The target was a WYL domain-containing protein from Bacillaceae.

Target sequence: MKGLLENSKELKSKIMIYYIDTNNEVTQRIISVVEIKREHVIAYCHYRKQVRSFKFENILSCVPVKRRVGA

Starting minibinder: MSARERFRRFGRENSDFFDFVEARLEEIARESSVATLRRVIRTLEGYRNAFEAGDVDFPRSEDEKRFYVGMLDAMIGLLRELLAEKLAQ

Here is the predicted structure of the unmutated complex.
């Protein structure tokens, strides 16, 4: 997970996460990583157009949002 | 094969990260009420169905769609199995 977050920060690329909040609500979010901390990531949330903090323990999935690579 | 085994296969094919996701989902199921767990499952089903229908607002190749749907199916399956275990207590 942290390697994907570091790549997103360095490449300024979007990633998609499924995040569970304190109310046990799961949301799909598209974020761009701003800063990686010890137990959370600070990221720009594209749907809310604001910077938010996401705890690593509550990220249920973390995948890049990018163009296809041919196979 | 069981939903748990299906989730673990998905994880082995993709990332060790999913070992931590499995543990977190088990914790959520253990600590949440039945109603809450049902809501979580229903929300994930909604996201999964949107992907399959093409109702998403970001680039998606067939490979990416297949991955997202597969991931959500694995998570939903595991949570349904955990719900069934919770209801059986």
């Amino acid at each position: 997970m942290k390697g994907l977050l570091e790549n997103s920060k360095e490449l300024k690329s979007k990633i998609m996460i499924y995040y569970i909040d304190t109310n046990n609500e799961v949301t799909q979010r598209i974020i761009s990583v701003v800063e990686i901390k010890r137990e959370h990531v600070i990221a720009y949330c594209h749907y809310r157009k604001q910077v938010r903090s996401f705890k690593f323990e509550n990220i249920l999935s973390c995948v890049p949002v990018k163009r296809r690579v041919g196979a | 094969m069981s939903a748990r085994e299906r989730f673990r296969r998905f994880g082995r094919e993709n990332s060790d990260f999913f070992d931590f996701v499995e543990a977190r989902l088990e914790e959520i199921a253990r600590e949440s009420s039945v109603a809450t767990l049902r809501r979580v499952i229903r929300t994930l089903e909604g996201y999964r169905n949107a992907f399959e229908a093409g109702d998403v607002d970001f680039p998606r190749s067939e490979d990416e769609k297949r991955f997202y749907v597969g991931m959500l199916d694995a998570m939903i399956g595991l949570l349904r199995e955990l719900l069934a275990e919770k209801l059986a207590q």

All structures and binding outcomes here were predicted by computation, not measured.

For the R24S+L72V variant, predicted binding shrank sharply from that of the starting design, the initial baseline. Binder R24, in helix 2, had hydrogen-bonded to target N58, and L72, in helix 4, had rested against target Y18. The variant could not be placed reliably on the target. Both replacements were shorter and may have fallen short of those partners.

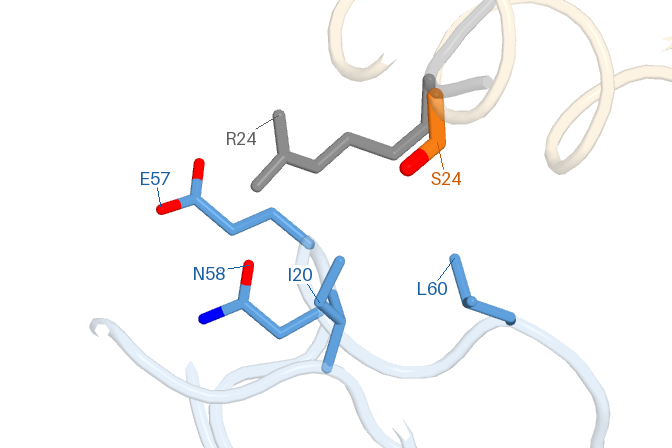
R24S is overlaid on the earlier design's pose, with the old side chain gray, the new one orange and target I20, E57, N58 and L60 blue. Each close-up shows one of several predicted models, with close polar atoms joined by dashes; the description keeps to bonds found in a majority of the models.

Introducing I28L+P59E into the binder left its predicted affinity about unchanged, and neither mutation was kept. Leucine at position 28 in helix 2 met target I20 as isoleucine had, which suggested that either aliphatic shape could serve. Binder loop position 59 merely traded a faint contact with target R67 for one with target K66.

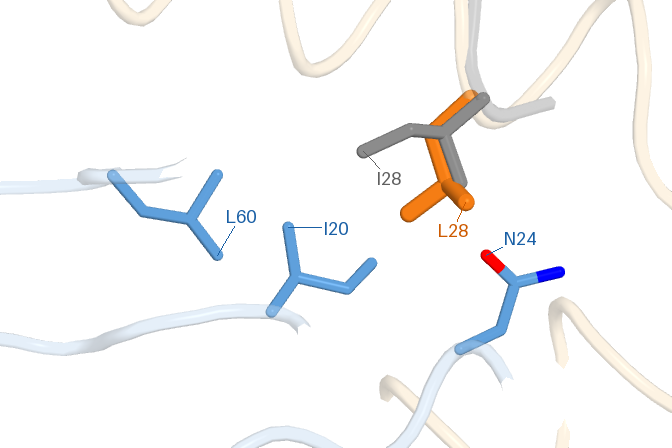
I28L is shown with target I20, N24 and L60.

What L44K+E64R did to modelled binding, relative to the baseline, was reduce it greatly. Binder L44 in helix 3 had only grazed target V26, and E64 in helix 4 had only grazed target K66. Such light contacts did not explain why no dependable complex emerged, although an arginine near target K66 and R67 might have been repelled.

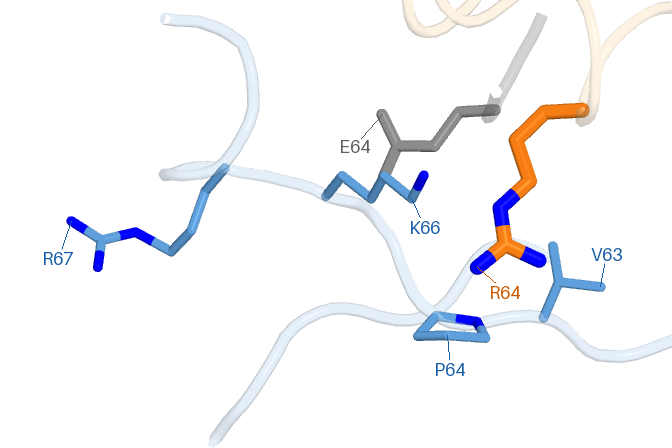
E64R is shown with target V63, P64, K66 and R67.

The predicted effect of R39M+E64R on binding was a large reduction, with no trustworthy bound arrangement. Binder R39 in helix 3 had formed a salt bridge with target E25, which methionine could not reproduce. However, E64R had also been part of the previous loss, so the missing bridge could not be singled out.

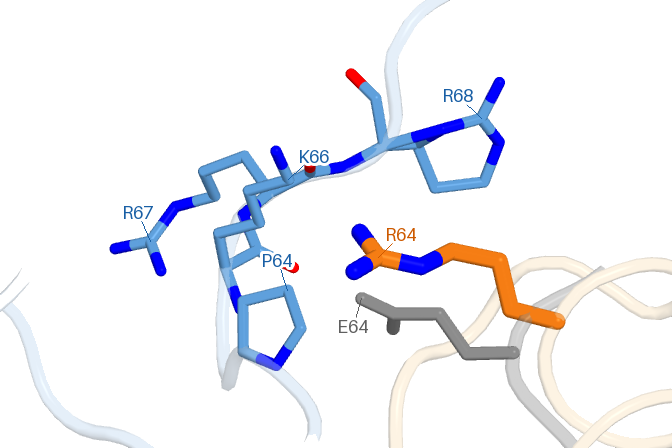
E64R is overlaid on the earlier design's pose beside target P64, K66, R67 and R68.

F17I+R24L was worth a look because it severely impaired computed binding. Binder F17 in helix 1 had lain against target M1, I59, L60 and S61, and R24 had bonded to target N58. Isoleucine offered less surface than the ring, and a leucine side chain could not donate a hydrogen bond. Either might have contributed, but the variant's placement was uncertain.

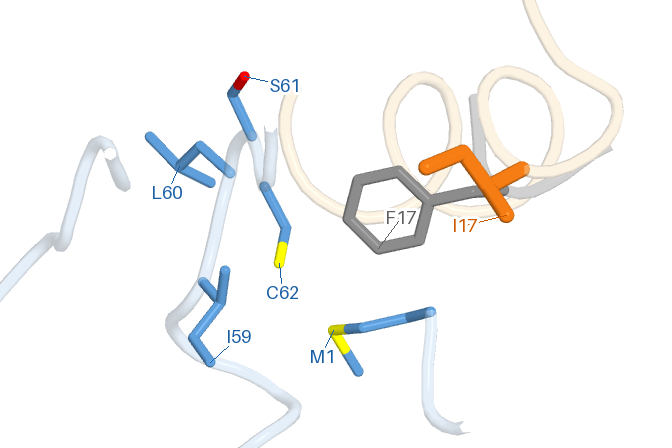
F17I is overlaid on the earlier design's pose beside target M1, I59, L60, S61 and C62.

Relative to the baseline, V21I+L72Y weakened the predicted association with the target. Binder loop residue V21 had contacted target L60, while L72 had contacted target Y18. Both mutations added bulk and may have crowded those sites, though the complex was too uncertain to confirm it.

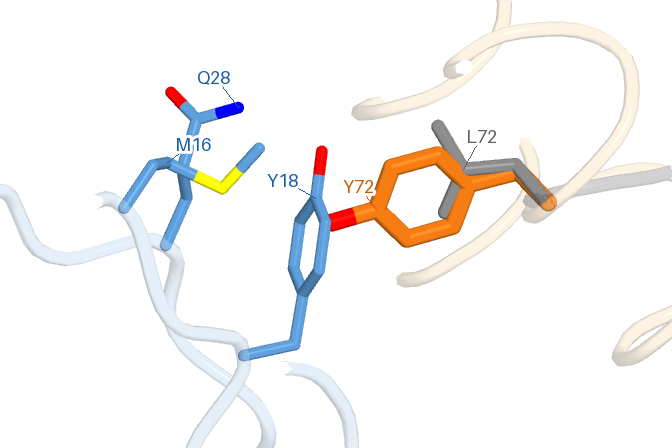
L72Y is overlaid on the earlier design's pose beside target M16, Y18 and Q28.

For the F17S+T36L variant, the expected strength of binding shrank, and no clear binding mode appeared. Serine removed the binder ring that had covered target M1 and I59 through S61. Leucine put a nonpolar group where binder T36, in helix 3, had met the polar target N24. Both were plausible costs.

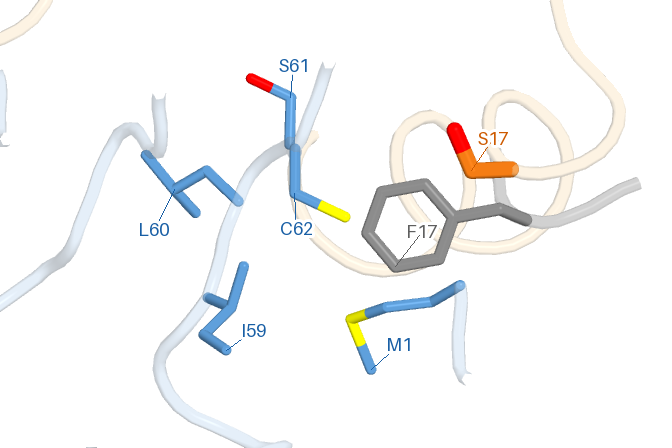
F17S is shown with target M1, I59, L60, S61 and C62.

Introducing T36Y+L44H greatly decreased the binder's predicted affinity and left its position unresolved. In helix 3, T36 had sat against target N24 and L44 had brushed target V26. A bulky tyrosine and a more polar histidine may have fitted this face poorly. The starting design remained the baseline.

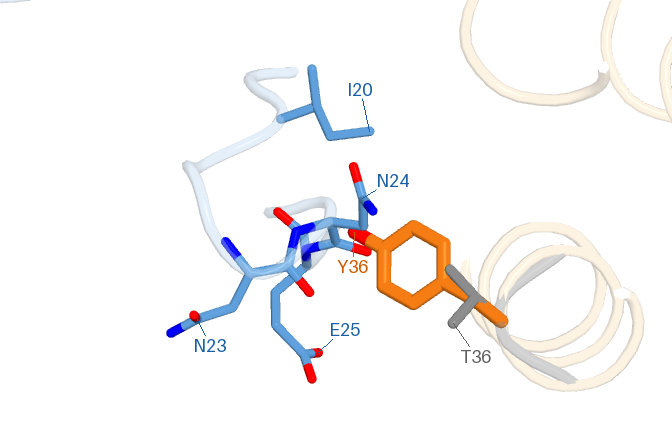
T36Y is overlaid on the earlier design's pose beside target I20, N23, N24 and E25.

What F51D did to predicted binding was improve it, and this variant became the baseline. Binder F51 in helix 3 had leaned on target M16, whereas aspartate found no lasting partner. Binder F17 also lost contact with target I59 and L60. These changes did not explain the gain, but the ring at position 51 was evidently dispensable.

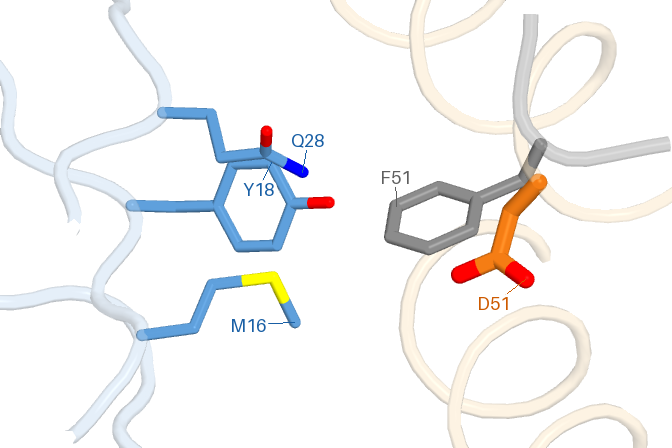
F51D is shown with target M16, Y18 and Q28.

The effect of Y47Q on computed binding, judged against the new baseline, was a steep reduction. Binder Y47 in helix 3 had nestled against target Y18, T27 and Q28 and hydrogen-bonded to the Q28 backbone. Glutamine retained only the Y18 contact, and binder Y68 lost its bond to the target P64 backbone. New contacts from binder V40 and L44, to target N24 and V26 respectively, did not compensate. The site appeared to suit tyrosine's combination of a broad ring and a polar tip.

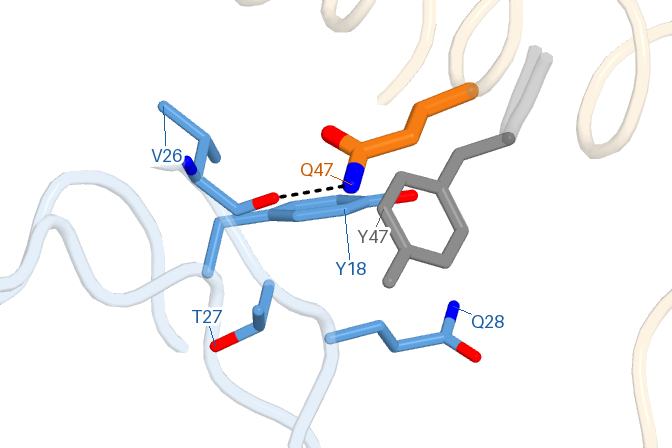
Y47Q is shown with target Y18, V26, T27 and Q28.

Y47Q+Y68W merited a look because it badly impaired modelled binding, yielding no reliable complex. Besides removing the tyrosine at position 47, it replaced binder Y68 in helix 4, which had touched target M16 and V63 and bonded to the P64 backbone. Tryptophan lacked the hydroxyl, but its own effect was unclear because Y47Q alone had been so costly.

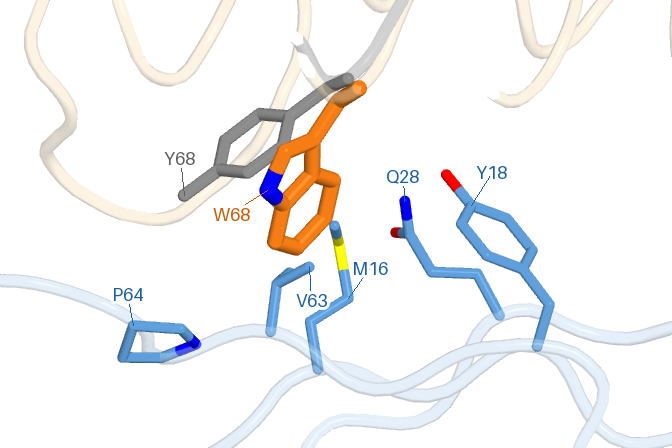
Y68W is overlaid on the earlier design's pose beside target M16, Y18, Q28, V63 and P64.

Relative to the baseline, V40L+Y47T greatly weakened the predicted association. Threonine, like glutamine, kept only the contact with target Y18. Binder V40 in helix 3 had skimmed target N24 and V26, and leucine reached target I20 instead, while binder I28 lost I20 and binder M71 lost Y18. Gains elsewhere, including a hydrogen bond from binder D51 to target Y18, were not enough. The missing tyrosine was again the likely cause.

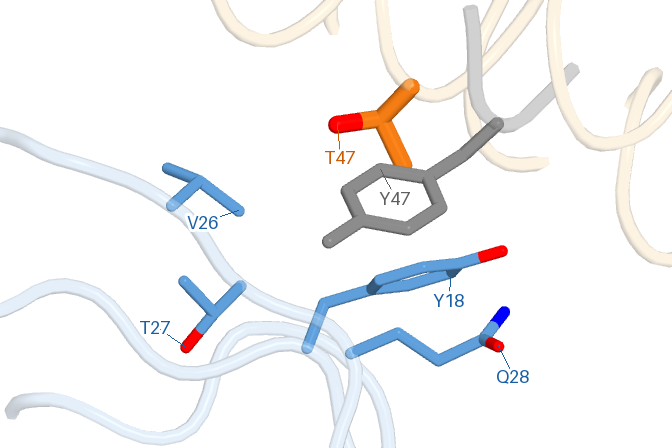
Y47T is shown with target Y18, V26, T27 and Q28.

For the R24L+F58N variant, computed binding strength fell steeply, and the binder had no well-defined placement. The side chain that bonded to target N58 was again removed. So was the ring of binder loop residue F58, which had covered target M16, I30 and V65, a hydrophobic patch probably ill suited to a small amide.

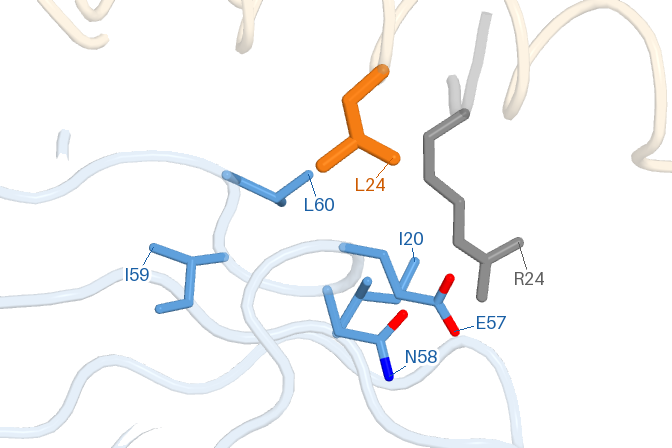
R24L is shown with target I20, E57, N58, I59 and L60.

Introducing R39V+P59V left predicted affinity essentially where it was, and the baseline stood. Binder R39 had been hydrogen-bonding to the backbone of target N23 and N24, whereas valine made no persistent contact. Binder V59 gained a backbone-to-backbone bond with target K66 and contact with target R68, and binder Y68 reached target V65. Gains and losses may have cancelled, or each may have mattered little.

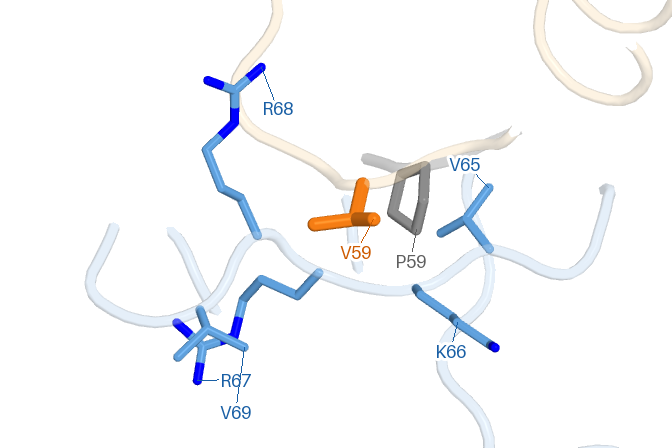
P59V is shown with target V65, K66, R67, R68 and V69.

What D19H+F67Q did to modelled binding was improve it, and both mutations joined F51D in the baseline. Binder loop position 19 had no stable partner before or after, and glutamine gave up the contact that F67, in helix 4, had made with target V63. Binder F17 regained target I59 and L60, while binder Y68 lost target M16. The mutated residues' own contacts did not account for the benefit.

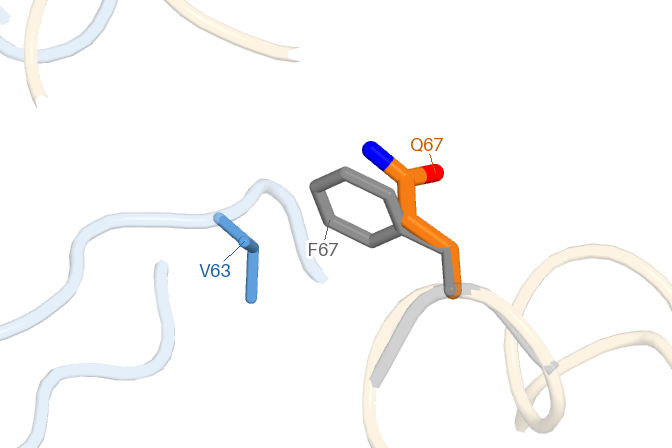
F67Q is shown with target V63.

The effect of V21N+Q67L on predicted binding was a large improvement, and both mutations were kept. Binder N21 still lay against target L60, as valine had, but added hydrogen bonds to the backbone of target E57 and I59 and a backbone-to-backbone bond with L60. Nearby, binder H19 paired its backbone with target C62 and touched target M1, and binder F18 met target V63, while binder F17 lost its contacts. Binder L67 only brushed target V63, where glutamine had made no steady contact. Strand-like pairing of the loop seemed the likelier source of the gain, although neither mutation was tested alone.

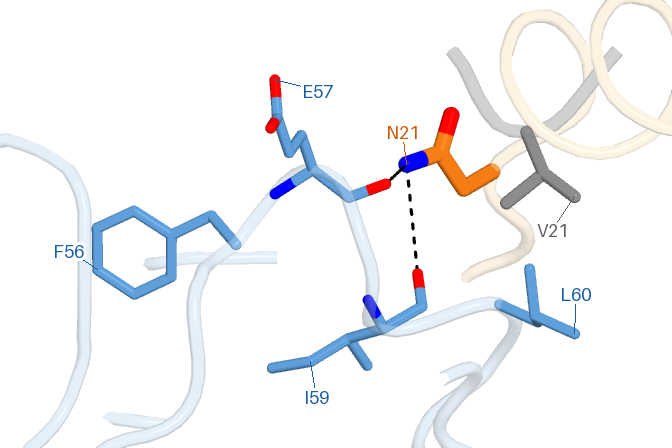
V21N is shown with target F56, E57, I59 and L60.

The best design overall carried D19H+V21N+F51D+F67L and was predicted to bind far better than the start, with a confidently modelled interface.

Final sequence: MSARERFRRFGRENSDFFHFNEARLEEIARESSVATLRRVIRTLEGYRNADEAGDVDFPRSEDEKRLYVGMLDAMIGLLRELLAEKLAQ

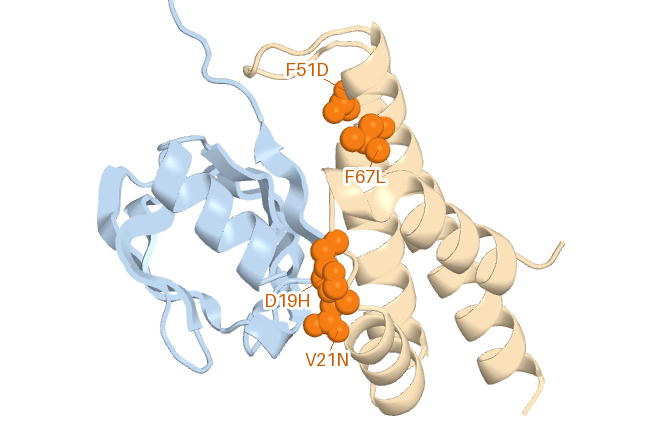
The final complex is shown with the target pale blue, the binder pale orange and side chains that differ from the start as orange spheres.

The predictions favored a binder that combined hydrogen bonds to the target's backbone with cover for the nonpolar side chains on its strands. The clearest preference was for tyrosine at binder position 47, against target Y18, T27 and Q28. They also favored a loop at binder positions 18 to 21 running along target E57 to V63, with asparagine's amide at 21. Support was less direct for a long hydrogen-bond donor at binder position 24 near target N58, aromatics at 58 and 68 around target M16, and leucine at 72 on target Y18, because these were changed only in pairs. Nonpolar binder residues L25, I28, V40 and M71 covered target L60, I20, V26 and Y18.

The predictions tolerated leucine at binder position 28 and the valine pair at 39 and 59, and required no ring at 51 or 67. They disfavored trading Y47 for a smaller polar residue. With the caution due to paired mutations, they also argued against removing R24, resizing L72, enlarging T36, placing polar or charged residues at 44, or reversing the charge of E64.